# Ranking antibody variants against a DUF2218 protein

Charged side chains and exposed backbone groups are well served by water, so a binder that covers them must offer suitable partners in return. That is the problem at this site on the DUF2218 domain-containing protein from Gemmatimonadota, where a helix bearing both acidic and basic residues lies beside loops that mix charges with small nonpolar side chains.

Target sequence: MTMVHEVSTSLRSEDVLLRAKRFFGERVPQYAAFPEREGAGWLLLRGQGGEEIVISASTIEAVTAVRASTLLFDAQVARFLSTLPPAADPMTQRAAAPAA

Starting antibody Fv: VH: QVQLVQSGAEVKKPGASVKVSCKASGYTFTDHYMNWVRQAPGQGLEWMGEIFIDYGRTYYDEKFQGRVTMTRDTSISTAYMELSRLRSDDTAVYYCARGGSPSDLTLYYWGQGTTVTVSS VL: DIQMTQSPSFLSASVGDRVTITCRASQSISNELAWYQQKPEKAPKRLIYKSSNLDSGVPSRFSGSGSGTEFTLTISSLQPEDFATYYCQQRSRFPLTFGQGTKLEIK

Co-folded model of the target and the binder:
Amino acid sequence: MTMVHEVSTSLRSEDVLLRAKRFFGERVPQYAAFPEREGAGWLLLRGQGGEEIVISASTIEAVTAVRASTLLFDAQVARFLSTLPPAADPMTQRAAAPAA
Amino acid sequence: QVQLVQSGAEVKKPGASVKVSCKASGYTFTDHYMNWVRQAPGQGLEWMGEIFIDYGRTYYDEKFQGRVTMTRDTSISTAYMELSRLRSDDTAVYYCARGGSPSDLTLYYWGQGTTVTVSS
Amino acid sequence: DIQMTQSPSFLSASVGDRVTITCRASQSISNELAWYQQKPEKAPKRLIYKSSNLDSGVPSRFSGSGSGTEFTLTISSLQPEDFATYYCQQRSRFPLTFGQGTKLEIK
Repeated sequence: MTMVHEVSTSLRSEDVLLRAKRFFGERVPQYAAFPEREGAGWLLLRGQGGEEIVISASTIEAVTAVRASTLLFDAQVARFLSTLPPAADPMTQRAAAPAA
Repeated sequence: QVQLVQSGAEVKKPGASVKVSCKASGYTFTDHYMNWVRQAPGQGLEWMGEIFIDYGRTYYDEKFQGRVTMTRDTSISTAYMELSRLRSDDTAVYYCARGGSPSDLTLYYWGQGTTVTVSS
Repeated sequence: DIQMTQSPSFLSASVGDRVTITCRASQSISNELAWYQQKPEKAPKRLIYKSSNLDSGVPSRFSGSGSGTEFTLTISSLQPEDFATYYCQQRSRFPLTFGQGTKLEIK
């Protein structure tokens, strides 16, 4: 049961990933997740039960596309993404999409 | 109402540093980027860089890299721009500026400007 | 860096005239362009963002258009208070560059 969650935000990609680290690090222990691996524009977080959260953020022309997938933390990912300011373009805010 | 109030005019000698402050009010300071823009006498506007207030992450124009430091103190809602190793061509009015909203990063709210004069 | 070139650099016009100022980008910036008005010894005032969105409180005689590399600011019927210098700025890519400015004089 893997969902791919997508939104567009005005935040720069680096700032999205910094917010993700804070957001998931501040959850109660059952849902907390911490950085395991990262690179330019992506972040892998690991929950205490081994749960994965993968977040990517790519900025093109002042809009940052954010994609996140997880095995078991779909509600927390949806909450995180809802904290991001939408991009100024009215076409940019979308609901989470199922994994392909 | 959003207000950005900057520190007063400065006169400096070449080689010194200047630190300009920008006190913000009327909004949640940590939700926004702050930008710094300067304007030399009789010249156009020149973007210097930005800081994301929440984390303090900065991006500077390459021409100022190594001489500019942008910081903030969230306890007093104040952003700072420090320019070191001043030269006479750094004489300008320095502005802080913020986007219209968290979703509209195009500069909309401007401070009143701080005149920095660098002369021997 | 994206260079922003305005034309003309200076413009003199009469009250009631239609005035057009152009801004050209050295590479595509989509619609990520703003127009600013600056009067002497004042901070810039944003008129238009995202190429064509008029800010609240800006008179409807101001309009903006364009996408990609060529943009225009139009004042449909020039008023005495429109004496100012006008700047475009792109925010598609860092550094966020301004055009060199267009000084508008009113007779």

All structures and outcomes here are computed predictions, and none comes from a binding measurement.

HC and LC mark the binder's heavy and light chains, each numbered sequentially rather than by an antibody scheme. Every candidate is made from the best design so far, called the reference, and compared with it.

## HC F52D

Problem: In CDR-H2, HC F52 rests against target L11 and D15. What happens when aspartate replaces the ring?

Solution: The candidate is predicted to bind far worse, and the starting design remains the reference. No reliable pose emerges. Aspartate probably gives up nonpolar contact with target L11 while bringing a negative charge close to D15.

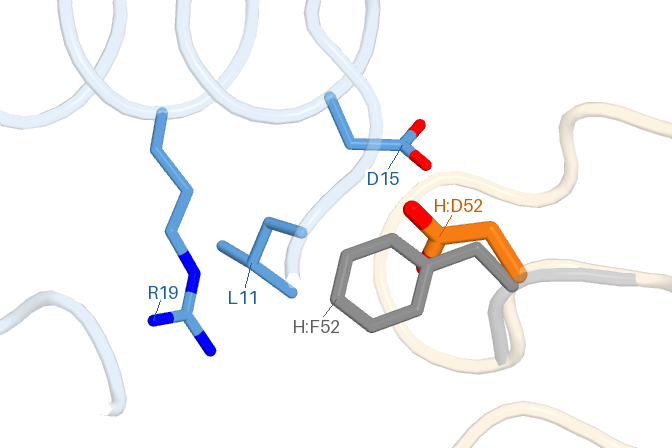
HC F52D is overlaid on the reference pose, with the old side chain in gray, the new one in orange and target L11, D15 and R19 in blue. Dashes in these pictures mark polar contacts in a single prediction; a bond that most other predictions lack is treated as absent in the text.

## HC F52H

Problem: Histidine offers a different ring at the same position. How does it compare with HC F52 against target L11 and D15?

Solution: It is far inferior by the score, so phenylalanine stays. The binder cannot be placed with confidence, but the result suggests that a smaller, more polar ring is a poor substitute for the phenyl surface.

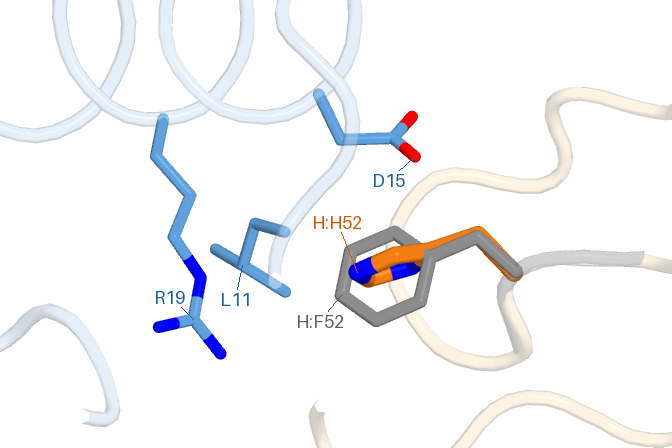
HC F52H is laid onto the reference pose beside target L11, D15 and R19.

## HC R57F

Problem: HC R57, also in CDR-H2, lies against target E14 and D15 and forms a salt bridge with the latter. What does phenylalanine do here?

Solution: The mutation is predicted to destabilize the complex greatly and is set aside. Its contacts are uncertain. The likely cost is that two target carboxylates lose a positive neighbor and face a ring that cannot donate a conventional hydrogen bond.

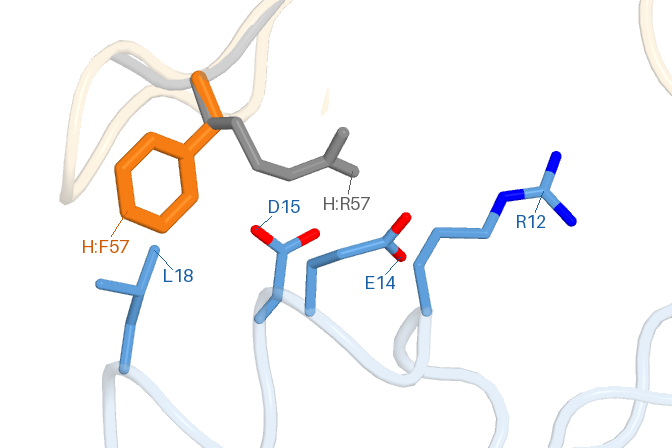
HC R57F is superimposed on the reference pose with target R12, E14, D15 and L18.

## LC E32K

Problem: In CDR-L1, LC E32 contacts target A62, next to the acidic E61. How does reversing its charge affect the design?

Solution: Predicted binding is much worse, and the reference is unchanged. There is no dependable pose to explain why. Lysine may fit poorly against the small, nonpolar target A62, and a nearby acid does not guarantee the geometry for a salt bridge.

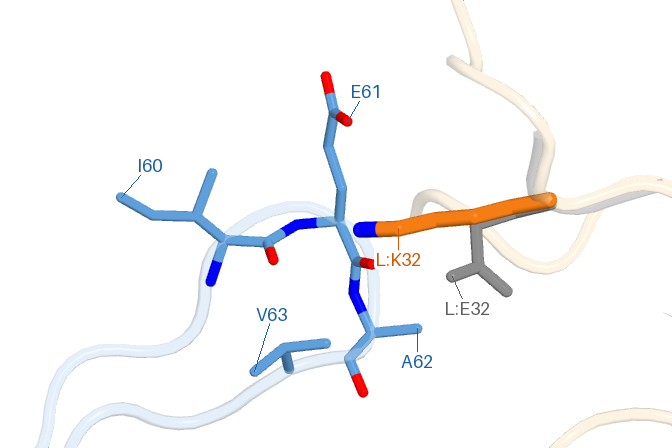
LC E32K is overlaid on the reference pose near target I60, E61, A62 and V63.

## HC S103V

Problem: HC S103 in CDR-H3 touches target P86 and hydrogen-bonds to its backbone, while also sharing a backbone hydrogen bond with target A88. What follows from a change to valine?

Solution: By the score, this candidate is far inferior, and serine is retained. The modelled arrangement is too uncertain to assign contacts. Valine has no hydroxyl to offer target P86, and its branched side chain may also crowd the loop.

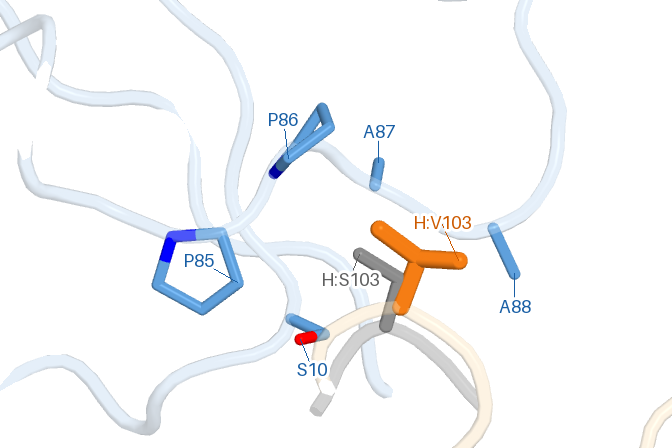
HC S103V is shown with target S10, P85, P86, A87 and A88.

## LC S30D

Problem: LC S30 in CDR-L1 only grazes target E61. How does aspartate fare in its place?

Solution: A large destabilization of the complex is predicted, so the mutation is dropped. Although no trustworthy pose is available, repulsion from target E61 is a plausible cause. Charge acts at a distance, so even a position with little contact can be sensitive to it.

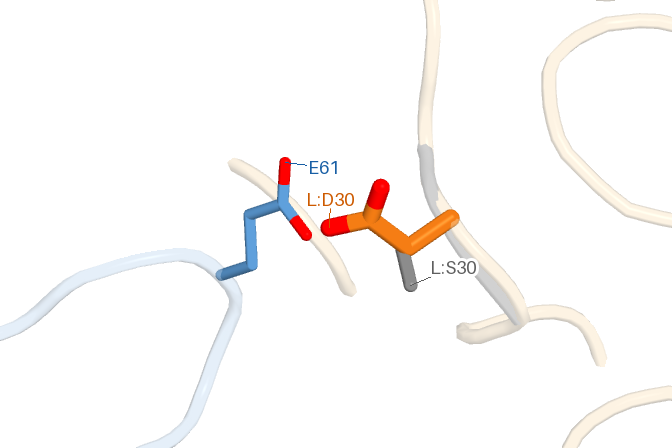
LC S30D is placed on the reference pose next to target E61.

## HC Y33G

Problem: HC Y33 in CDR-H1 sits against target L11, R12 and D15, hydrogen-bonding to the R12 backbone and to D15. What is the effect of glycine?

Solution: The candidate is predicted to bind far worse, and tyrosine stays. The complex has no well-defined pose. Removing the side chain presumably costs both its packing and its hydrogen bonds, and glycine may loosen the loop as well.

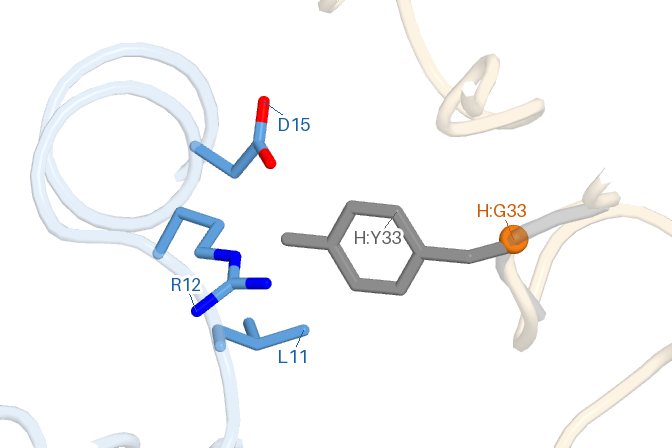
HC Y33G is overlaid on the reference pose with target L11, R12 and D15.

## LC F94Q

Problem: In CDR-L3, LC F94 lies against target R12. How does glutamine compare?

Solution: Glutamine is superior by the score, and this candidate becomes the reference. LC Q94 still contacts target R12, while LC S92 gains contact with target E61. A flexible polar side chain may suit the charged arginine better than a bulky ring does, or may let the loop settle closer to the target.

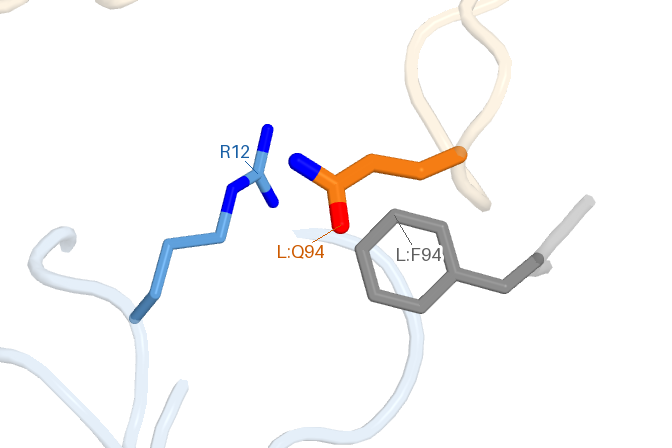
LC F94Q is shown beside target R12.

## LC S51A

Problem: LC S51 in CDR-L2 has no consistent contact with the target. What happens when alanine removes its hydroxyl?

Solution: Predicted binding is about the same, so the reference remains the LC F94Q design. Alanine makes no steady contact either, which suggests that the hydroxyl matters little to the interface.

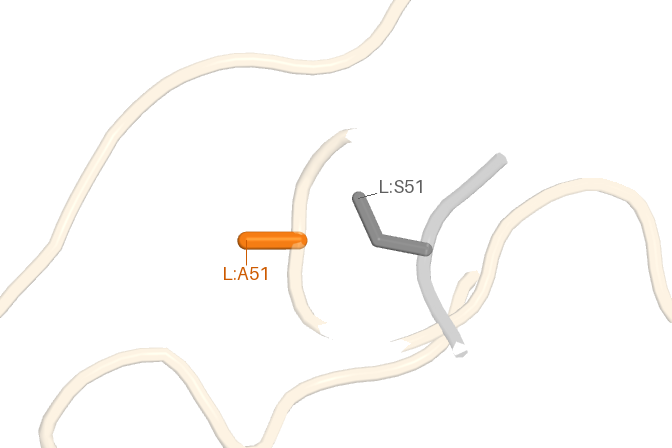
LC S51A is shown with no target residue close enough to draw.

## LC E32W

Problem: LC E32 still contacts target A62 in the reference. What does tryptophan do at this CDR-L1 position?

Solution: The mutation is predicted to stabilize the complex greatly, and it joins LC F94Q in the new reference. LC W32 spreads across target E61, A62 and V63, and both LC S30 and LC S92 gain hydrogen bonds to E61. The broad indole probably covers this patch in a way that neither glutamate nor lysine can. Removing a negative charge near target E61 may help, but the lysine result argues against charge as the whole explanation.

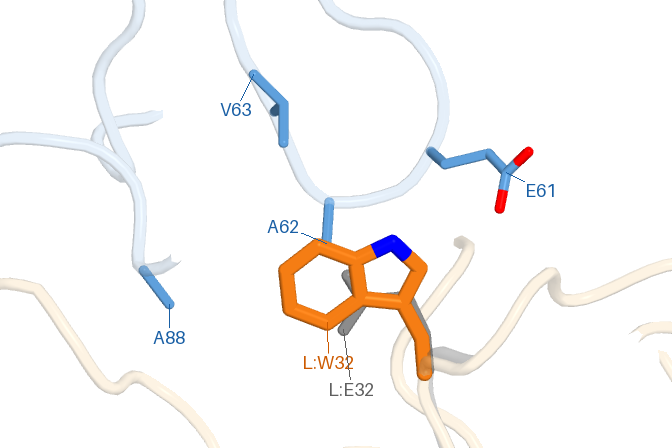
LC E32W is shown with target E61, A62, V63 and A88.

## HC S103G

Problem: In the current reference, HC S103 hydrogen-bonds to the backbone of target P86. How does the design respond to glycine here?

Solution: It is predicted to bind much worse, and serine is kept. HC G103 loses that bond and merely brushes target S10. Since both a larger and a smaller replacement do badly, the missing hydroxyl is the simplest shared explanation.

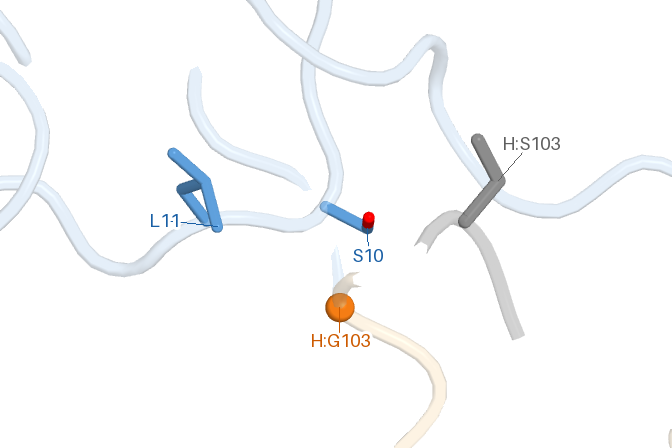
HC S103G appears near target S10 and L11, with the old binder laid onto the new pose.

## LC Q94T

Problem: LC Q94 rests on target R12. What changes with the shorter threonine?

Solution: The two designs are about level by the score, and glutamine stays. LC T94 makes only faint contact with target R12. Close packing here therefore seems unnecessary, and the earlier gain may owe more to replacing phenylalanine with a smaller polar residue than to glutamine itself.

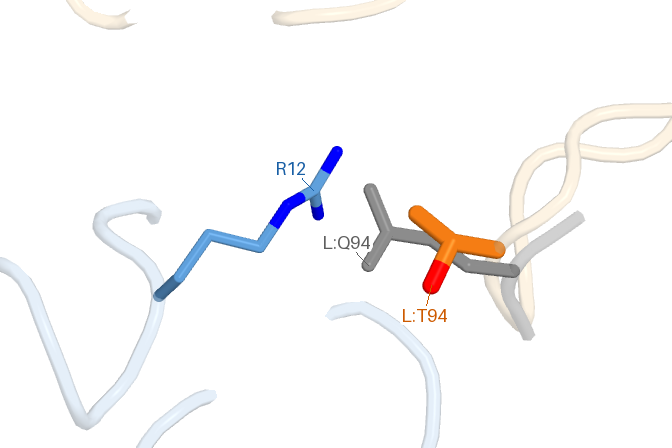
LC Q94T is shown next to target R12.

## HC F52W

Problem: HC F52 contacts target L11 and D15. How does the larger ring system of tryptophan perform?

Solution: This candidate is far inferior by the score and is not carried forward. HC W52 touches the same target residues, while LC S92 loses its hydrogen bond to target E61. These contacts do not clearly explain so large a drop. Taken with aspartate and histidine, the result suggests a space suited to phenylalanine in both size and polarity.

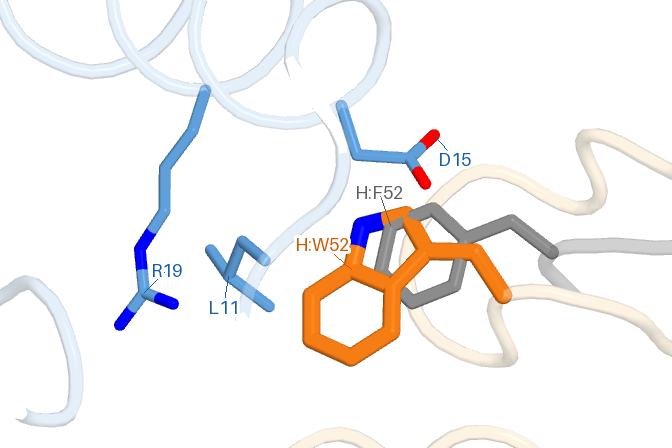
HC F52W is shown with target L11, D15 and R19.

## HC D54W

Problem: HC D54 in CDR-H2 forms a salt bridge with target R22. What results from putting tryptophan there?

Solution: The complex is predicted to be strongly destabilized, so aspartate remains. HC W54 lies against target R22, but the salt bridge is gone, as are the hydrogen bonds from HC Y55 to target R22 and from LC S92 to target E61. Contact with a ring apparently cannot replace charge pairing on this basic part of the helix.

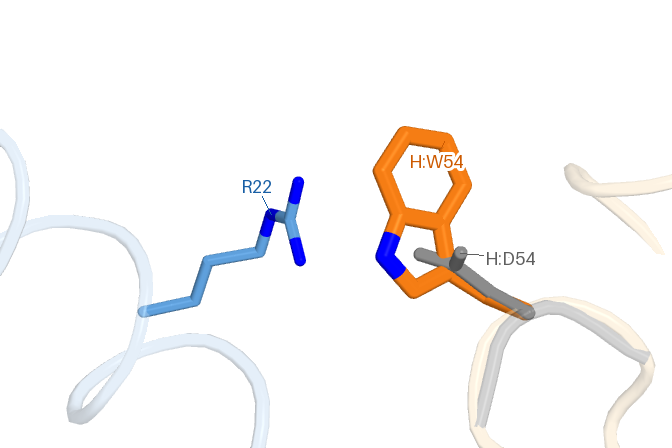
HC D54W appears beside target R22, with the old binder superimposed on the new pose.

## LC R93K

Problem: LC R93 in CDR-L3 makes glancing contact with target E61. What is the effect of lysine, which has the same charge?

Solution: Predicted binding is essentially unchanged, and the reference stands. LC K93 has no steady target contact, and target E61 loses both its packing with LC W32 and its hydrogen bond with LC S92. Those contacts seem dispensable, so losing the LC S92 bond is unlikely to explain the HC F52W and HC D54W results by itself.

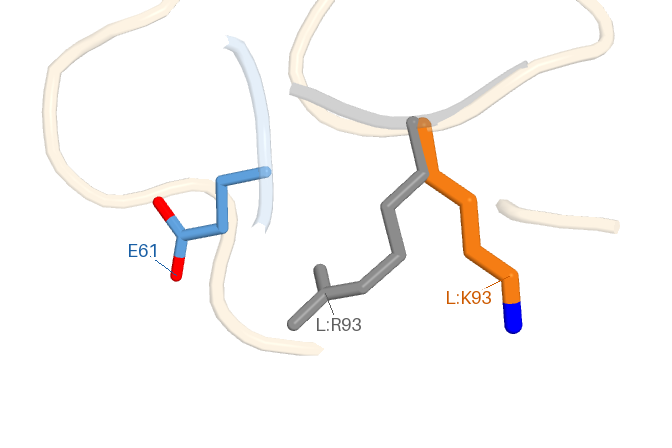
LC R93K is shown near target E61.

## LC K50V

Problem: In CDR-L2, LC K50 lightly touches target A88 and D89. How does the short, nonpolar valine compare?

Solution: It is neither clearly superior nor inferior by the score, and lysine is retained. LC V50 contacts target P90 instead. One modest peripheral contact may simply be traded for another.

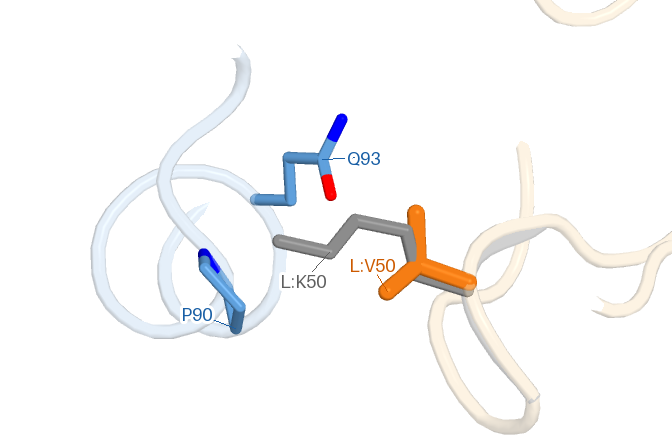
LC K50V appears with target P90 and Q93, with the old binder laid onto the new pose.

## HC Y55Q

Problem: HC Y55 in CDR-H2 lies along target L18, R19 and R22, hydrogen-bonding to the L18 backbone and to R22. What happens with glutamine?

Solution: The candidate is predicted to bind about as well as the reference, which is kept. HC Q55 still contacts target L18 and R19 but lacks the tyrosine's hydrogen bonds, and LC S92 loses its bond to target E61. Meanwhile, HC D54 gains a salt bridge with target R19, which may offset these losses.

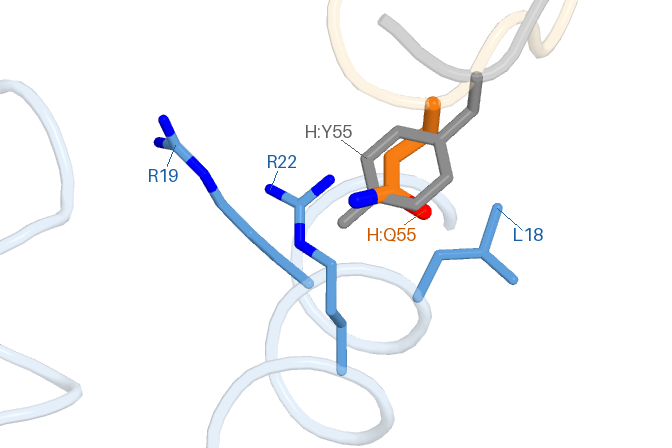
HC Y55Q is shown with target L18, R19 and R22.

## LC E32W/F94Q

The best design in the series carries LC E32W/F94Q with the starting HC. It is predicted to bind far better than the starting design, and its interface is modelled with confidence.

Final sequence: VH: QVQLVQSGAEVKKPGASVKVSCKASGYTFTDHYMNWVRQAPGQGLEWMGEIFIDYGRTYYDEKFQGRVTMTRDTSISTAYMELSRLRSDDTAVYYCARGGSPSDLTLYYWGQGTTVTVSS VL: DIQMTQSPSFLSASVGDRVTITCRASQSISNWLAWYQQKPEKAPKRLIYKSSNLDSGVPSRFSGSGSGTEFTLTISSLQPEDFATYYCQQRSRQPLTFGQGTKLEIK

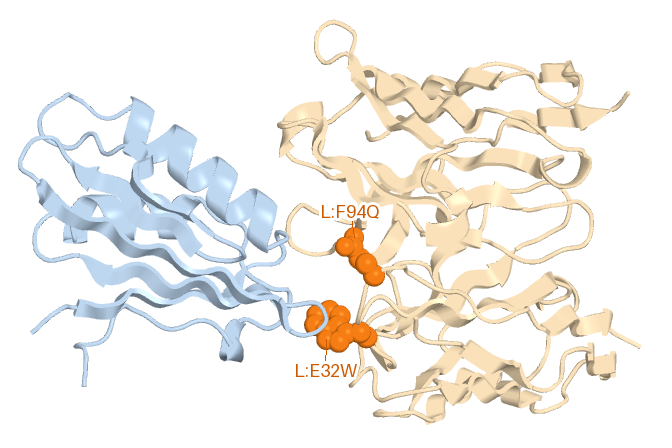
The whole final complex is shown with the target in pale blue, the binder in pale orange and the LC E32W/F94Q side chains as orange spheres.

## What this target wants from a binder

Along the target's helix and the loop leading into it, the predictions favor fitted aromatic rings flanked by complementary charges. HC Y33 supplies packing and hydrogen bonds around target L11, R12 and D15, and HC F52 supplies a nonpolar ring of suitable size. HC R57 pairs with target D15, and HC D54 with target R22. HC E50 also pairs with target R12, although no candidate tests its importance.

On the other loops, the predictions favor a small hydroxyl side chain at HC 103 for the backbone of target P86, a broad aromatic at LC 32 over target A62 and V63, and a neutral serine at LC 30 beside target E61. At LC 94, polar glutamine or threonine is preferred to phenylalanine. HC 55, LC 50, LC 51 and LC 93 each tolerate the one substitution tried.

The predictions argue against placing new acids near target D15 or E61, putting lysine at LC 32, trading salt bridges for aromatic bulk, changing the size or polarity of HC F52, and removing the hydrogen-bonding side chains of HC Y33 or HC S103.